Antibody Fv mutants against an Agrobacterium vitis carrier domain-containing protein

Target sequence: MTMCDEQAQAQAQAQAQAQALVRHLIAESTEGRVDGATIEDAQGLHEFGIDSLATVSLLVSLAEKTHVDLEDFLDDLETPRSVGELVSLAKTFMLSKPIDA

Starting Fv and first baseline, each chain numbered sequentially: VH: DVQLQESGPSLVKPSQTLSLTCSVTGDLKRYSWSSWIRKFPGNRLEYMGYVYGRDYARYNPSLKSRISITRDTSKNQYYLDLNSVTTEDTATYYCANSSLGYWGQGTLVTVSA VL: DIVLTQSPATLSVTPGNSVSLSCRASQSVYTFFHWYQQKSHESPRLLIKAASESVSGIPSRFSGSGSGTDFTLSINSVETEDFGMYFCQQDFGFPYTFGGGTKLEIK

Structure prediction before any mutation:
Amino acid sequence: MTMCDEQAQAQAQAQAQAQALVRHLIAESTEGRVDGATIEDAQGLHEFGIDSLATVSLLVSLAEKTHVDLEDFLDDLETPRSVGELVSLAKTFMLSKPIDA
Amino acid sequence: DVQLQESGPSLVKPSQTLSLTCSVTGDLKRYSWSSWIRKFPGNRLEYMGYVYGRDYARYNPSLKSRISITRDTSKNQYYLDLNSVTTEDTATYYCANSSLGYWGQGTLVTVSA
Amino acid sequence: DIVLTQSPATLSVTPGNSVSLSCRASQSVYTFFHWYQQKSHESPRLLIKAASESVSGIPSRFSGSGSGTDFTLSINSVETEDFGMYFCQQDFGFPYTFGGGTKLEIK
């Protein structure tokens, strides 16, 4: 396995874990009304009743689970509007250096 | 590194509020999240909740409205309040960072008449 | 709540031998899973993060493996300083939970 193949595998694993975490957090926010396994990246967060304020709450939960400080991202952070955008942000947090490292 | 130390009473009567302080020193930029954990007699650990920033806290549902975790940024202190305690709340209480990689020394709190 | 079941409850070992501790989750926690050591009169100490990632300052004889529901902590060539309690912990689903512990003691 080459260095490029190893990097691609690490990215795919991070993607899968980010998807699992985001789907879980969305399902929690609906108090179980939506099965996380049915959530698709193309869906908008509004489909789950998640408005701008609830999106901030999801970001705080995501930052806590990935051990990042949201203040380090605020200047460059665009508020996600879709599941896929939230997954991409989760992946970014997972690949960043945690505050307690 | 950061150092964490719990302080507060070692004995509390049933029905009272248990109030503990976590004092944080060292590299404060690496401590934006604060968690509370307790260990019951018999080695059972329970995650109680956390606080981040000014207003963001999340609590174990088993503690419901009995628990409050707050902070005073000017003092680098975090506070645990647990209302209406019973003897079942007797435990060693710890504060810790987000990843639970840094823990305080722990403080034993006994709830007894 | 996600239940973590540790086995065995007690493990007796002669120093120099290797051991494995097991923790099983009631549902997948992926790799949001960590191992802690707690010696008498001390605070818990993080040993392995994210199922298998090393932690600075922890001897290399400690290693972790597994993902999903079945996790193992391995201690290669146990030293006398390793005796004490070991706890697993998940932070995938809130509330976060701990296993009941495995006591590692001298045989």

All structures and binding effects here were predicted, and none was measured in an experiment.

Honestly, the heavy S98T mutant looked like a large step backward in predicted binding. In the baseline, heavy S98 in CDR-H3 hydrogen-bonded to target H67 and the backbone of target E64. The mutant could not be placed reliably on the target. Threonine keeps the hydroxyl, so its extra methyl may have crowded the site.

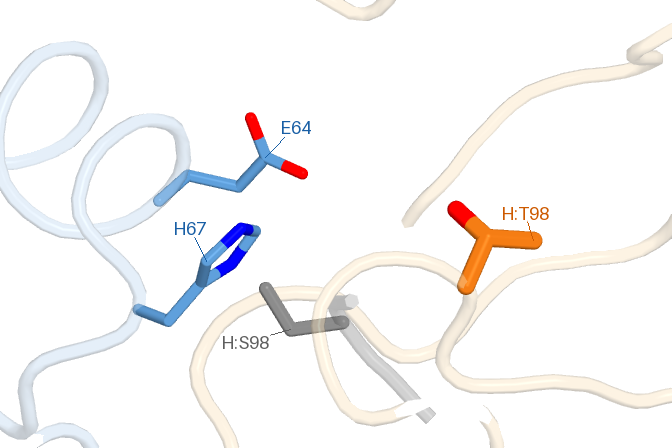
Heavy S98T laid onto the baseline pose, with the old side chain gray, the new one orange, and target E64 and H67 blue. Here and below, any dashes link polar atoms that lie close in one sampled model; some don't hold up in repeat predictions, and the text doesn't count them.

Predicted effect on affinity, heavy W33N+Y52W: strongly detrimental. Heavy W33 in CDR-H1 had rested against target V60, A63 and E64 and hydrogen-bonded to the V68 backbone. Heavy Y52 in CDR-H2 had hydrogen-bonded to target D69 and the L70 backbone. No convincing complex emerged, and this pair could not show which change was responsible.

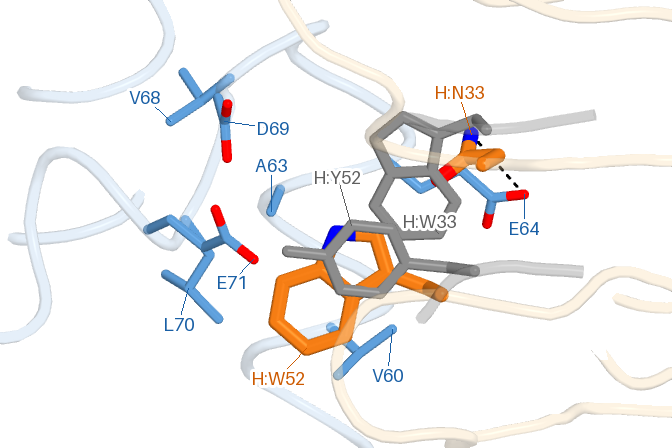
Heavy W33N+Y52W with target V60, A63, E64, V68, D69 and L70.

For modelled binding to the target, light F94Y was inconsequential. Light F94 in CDR-L3 only grazed target E28 and K65. The tyrosine hydrogen-bonded to target E28 through its backbone, so the added hydroxyl apparently contributed little. The baseline stayed.

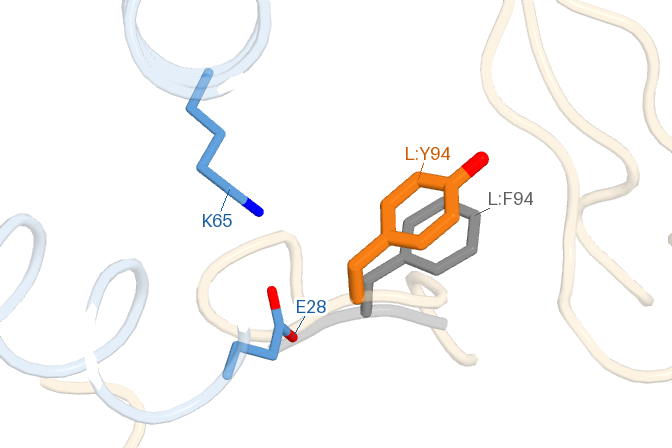
Light F94Y with target E28 and K65.

The heavy S32G+Y50F mutant looked like a major setback in the prediction. Heavy S32 in CDR-H1 had brushed target D69 and I99, while heavy Y50 in CDR-H2 lay against target E64. The mutant's placement was uncertain. A more flexible loop or the missing tyrosine hydroxyl could have been the cause.

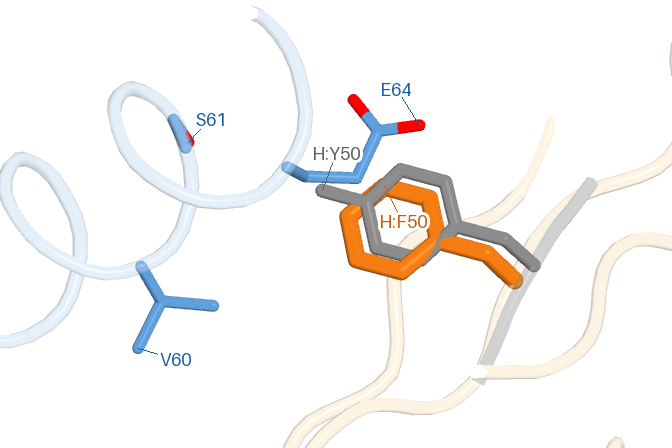
Heavy Y50F with target V60, S61 and E64.

Expected effect on affinity, light F92Y+Y96D: severely detrimental. In CDR-L3, light F92 had covered target A20, L21 and H24, with a backbone hydrogen bond to target K65. Light Y96 had packed against and hydrogen-bonded to target E64. The new contacts could not be established, but an aspartate beside that glutamate would plausibly be repelled.

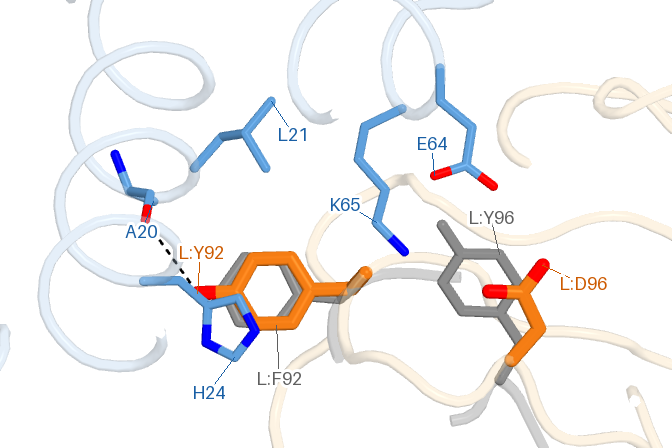
Light F92Y+Y96D with target A20, L21, H24, E64 and K65.

For predicted binding, heavy Y52W alone was very harmful. It gave no dependable complex even with heavy W33 intact. Tryptophan is bulkier and lacks tyrosine's hydroxyl, so it probably could not preserve the hydrogen bonds to target D69 and L70.

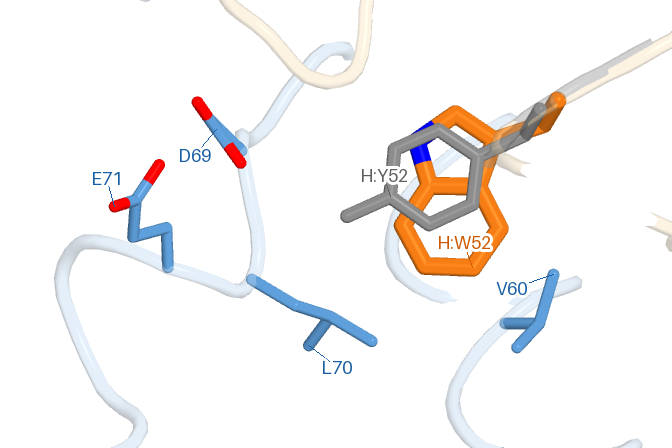
Heavy Y52W with target V60, D69, L70 and E71.

The heavy Y56V + light F32L mutant looked like a big loss in computed binding. Heavy Y56 in CDR-H2 had leaned on target V60, and light F32 in CDR-L1 on target L21 and M94. The mutant found no clear binding position. Both replacements were hydrophobic, which suggested that ring shape or reach mattered at one site or both.

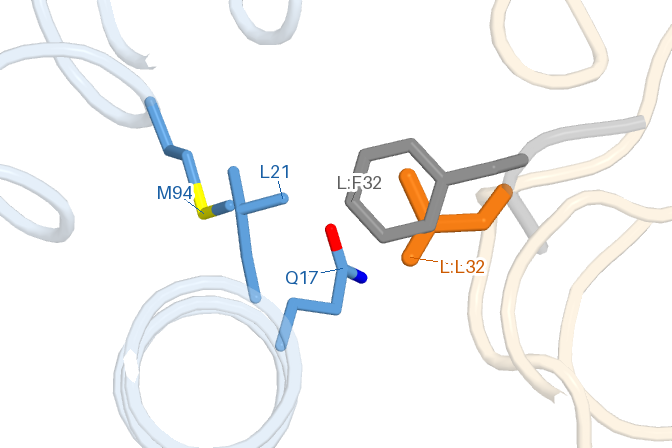
Light F32L with target Q17, L21 and M94.

Modelled effect on affinity, heavy R30K+Y56T + light T31Y+D91R: strongly detrimental. Heavy R30 in CDR-H1 had hydrogen-bonded to the target A101 backbone, and light T31 in CDR-L1 to target Q17. Light D91 in CDR-L3 had skimmed target K65 and H67, where arginine might have met repulsion from the lysine. The heavy Y56 ring was also gone, and without a trustworthy structure the causes could not be separated.

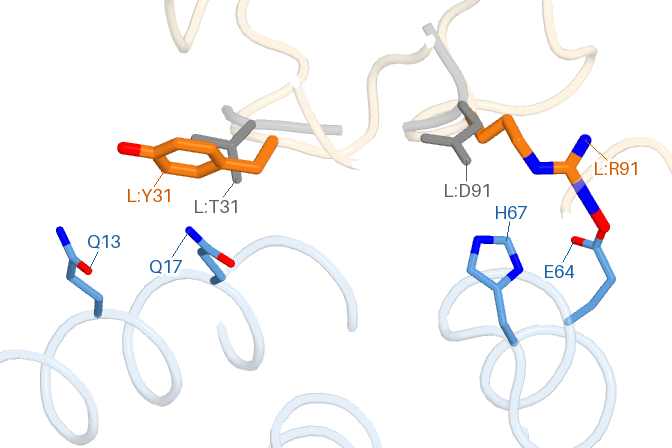
Light T31Y+D91R with target Q13, Q17, E64 and H67.

For binding to the target, light G93Y was predicted to be beneficial. Light G93 in CDR-L3 had hardly reached target H24 and K65, whereas tyrosine packed against H24. That added contact with the helix apparently outweighed the loss of packing between light F32 and target M94. This mutant became the baseline.

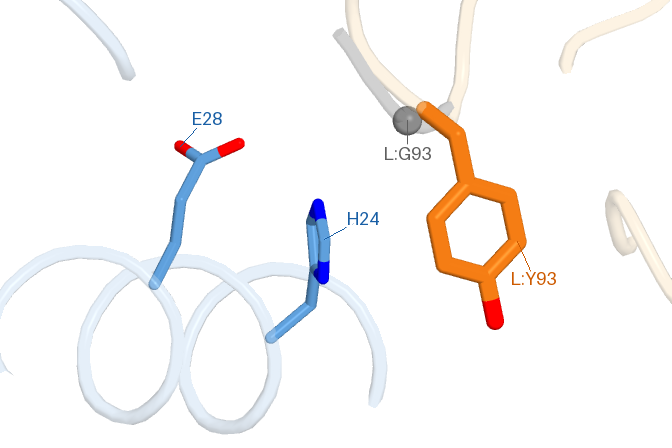
Light G93Y with target H24 and E28.

Honestly, the heavy R30T+Y52N+Y102L + light Y96H mutant looked far worse than the new baseline in the prediction. Heavy R30 and Y102, the latter in CDR-H3, had made only glancing contact around target D100. Heavy Y52 and light Y96 had supplied hydrogen bonds to target D69, L70 and E64. Their loss seemed the likelier cause, though no reliable complex was available to check.

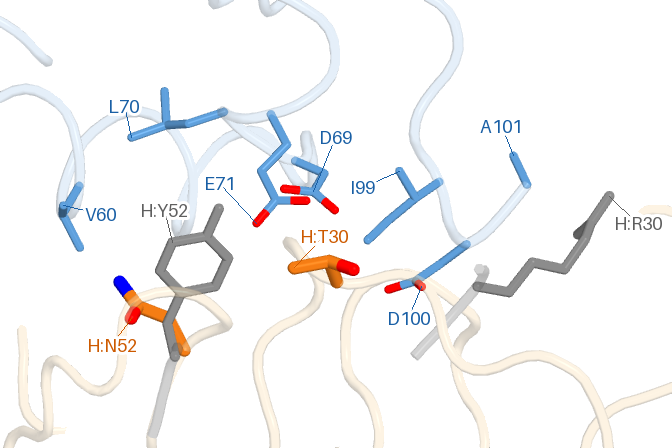
Heavy R30T+Y52N laid onto the baseline pose, with target V60, D69, L70, I99, D100 and A101.

Computed effect on affinity, heavy R30W+S32G + light K49E+F94L: highly detrimental. Neither new heavy residue held a steady contact, so the packing of heavy S32 against target D69 disappeared. In the framework, light K49 had grazed target A101, while glutamate there packed against and hydrogen-bonded to target H67. Light position 94 remained marginal beside target E28. The Fv shifted, and heavy W33 and Y52 lost their hydrogen bonds to target V68, D69 and L70, which probably cost more than the new contact returned.

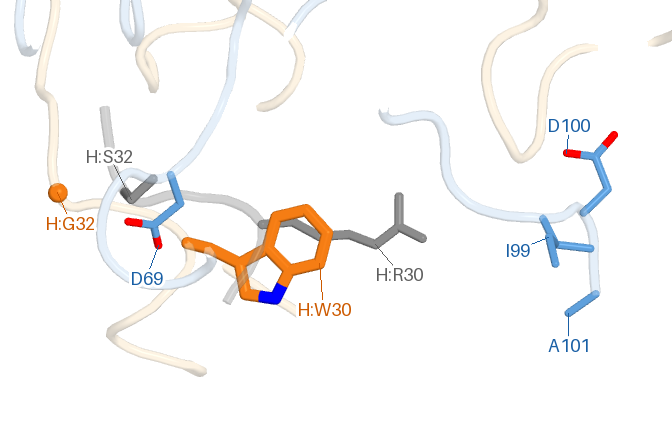
Heavy R30W+S32G with target D69, I99, D100 and A101.

For expected binding, heavy Y56S+N97I+S98R + light F92W was very harmful. Heavy N97 in CDR-H3 had packed against target D100 and made a hydrogen bond to it that an isoleucine side chain cannot form. Heavy Y56 had covered target V56 and V60. The other changes added bulk where heavy S98 met target E64 and H67 and where light F92 met target A20, L21 and H24. Any of these might explain why the complex was left unresolved.

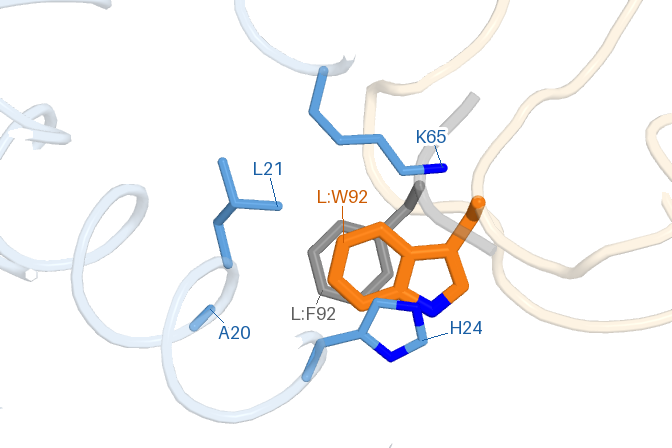
Light F92W with target A20, L21, H24 and K65.

The heavy W33E+Y50D+N97L + light T31I mutant looked like a long step backward in modelled binding. Two acids replaced rings that had lain against target E64, likely trading packing for repulsion. Leucine removed the amide that heavy N97 presented to target D100, while light T31 had only brushed target Q17. The mutant could not be positioned with confidence.

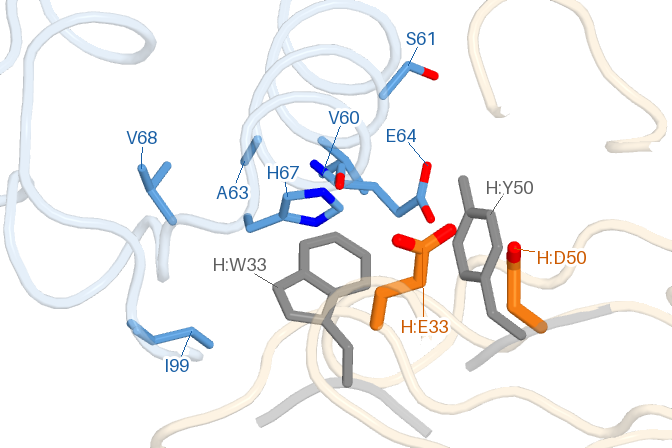
Heavy W33E+Y50D laid onto the baseline pose, with target V60, S61, A63, E64 and V68.

Predicted effect on affinity, light Y93G+Y96K: beneficial. Restoring glycine gave up the packing against target H24, while light K96 replaced tyrosine's hydrogen bond and packing with a salt bridge to target E64. Elsewhere, heavy R30 regained its bond to the target A101 backbone, and heavy Y52 settled against target V60. This mutant became the baseline. It differed from the starting Fv only by light Y96K, so the gain over the start belonged to the lysine, most likely through charge pairing.

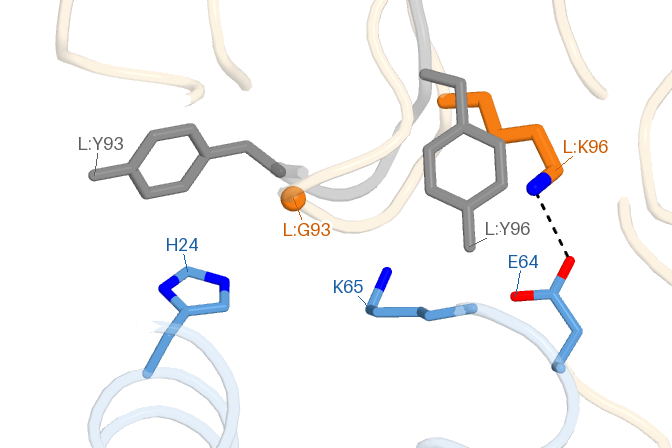
Light Y93G+Y96K with target H24, E64 and K65.

For computed binding, heavy R30I+Y31L+W33F+R58K was beneficial. Heavy I30 still packed against target D100 but lost arginine's hydrogen bonds to the backbone of target I99, D100 and A101. Heavy position 31 had no steady contact before or after. Heavy F33 kept the packing against target V60, A63 and E64 without the bond to V68. In CDR-H2, heavy R58K exchanged a salt bridge with target E28 for a hydrogen bond to target S61. The unchanged heavy K29 gained packing against target D69 and salt bridges to D69 and D72. Those may have repaid the losses, though no single change could be credited. All four were carried into the baseline.

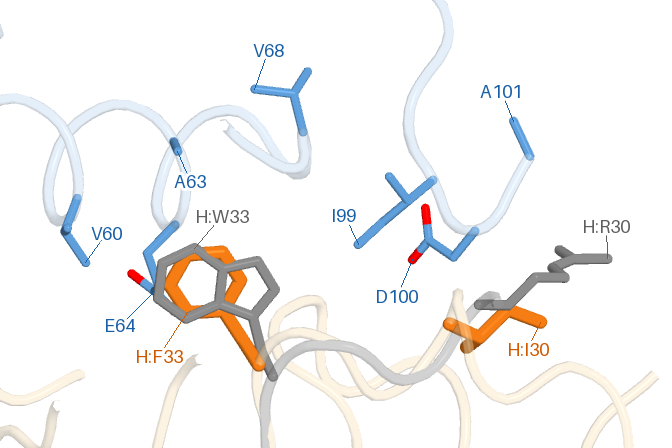
Heavy R30I+W33F with target V60, A63, E64, V68, I99, D100 and A101.

The heavy S32N+Y56N + light T31S+F32Q mutant looked like a step backward in predicted binding. Heavy N32 kept serine's contacts with target D69, and heavy N56 held target V60 but lost S57. Light S31 lost threonine's hydrogen bonds to target Q17. Light Q32 traded packing against target Q17 and L21 for hydrogen bonds to Q17 and the K65 backbone. Light D91 switched its bond from target K65 to H67, and the light F94 backbone gained one to target E28. Meanwhile, heavy K29 lost its packing against target D69, and heavy Y52 its bond to target L70. The new polar contacts apparently did not cover these losses.

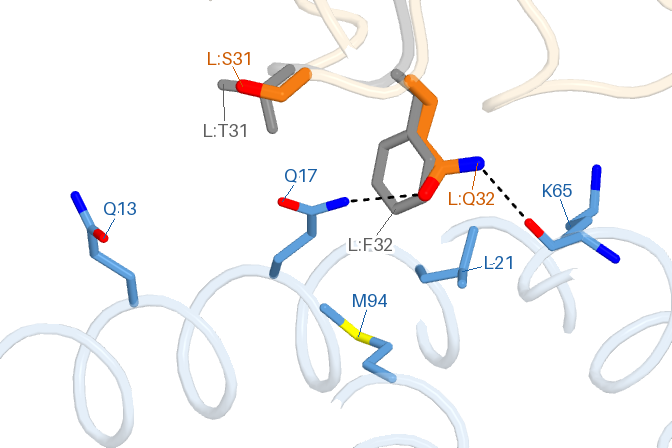
Light T31S+F32Q with target Q13, Q17, L21, K65 and M94.

The best design carried heavy R30I+Y31L+W33F+R58K + light Y96K. It was predicted to bind far better than the starting Fv, with a confidently modelled interface.

Final sequences: VH: DVQLQESGPSLVKPSQTLSLTCSVTGDLKILSFSSWIRKFPGNRLEYMGYVYGRDYAKYNPSLKSRISITRDTSKNQYYLDLNSVTTEDTATYYCANSSLGYWGQGTLVTVSA VL: DIVLTQSPATLSVTPGNSVSLSCRASQSVYTFFHWYQQKSHESPRLLIKAASESVSGIPSRFSGSGSGTDFTLSINSVETEDFGMYFCQQDFGFPKTFGGGTKLEIK

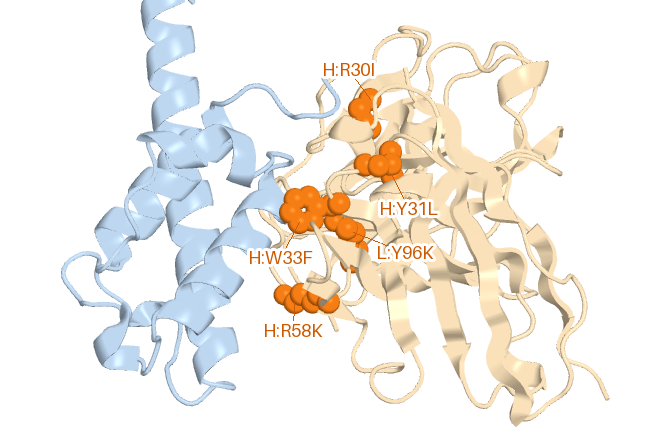
The whole final complex, with the target pale blue, the binder pale orange, and side chains that differ from the start as orange spheres.

The predictions favored positive charges facing the target's acids: lysine at light 96 for target E64 and, less directly tested, at heavy 29 for target D69 and D72. They also favored aromatic rings against the helices, at heavy 33, 50 and 56 around target V60 and E64, and at light 32 and 92 around target L21. Phenylalanine sufficed at heavy 33 alongside its companion changes. Tyrosine at light 93 helped alone but was never combined with light K96.

Along the target's loops, the predictions favored closely fitted hydrogen-bonding side chains: tyrosine at heavy 52 for target D69 and L70, and small polar residues at heavy 97 to 99 around target H67 and D100. Single changes argued directly against extra bulk at heavy 52 and 98. Combined changes suggested, less firmly, avoiding acids near target E64 and the replacement of packing rings with smaller, non-aromatic side chains.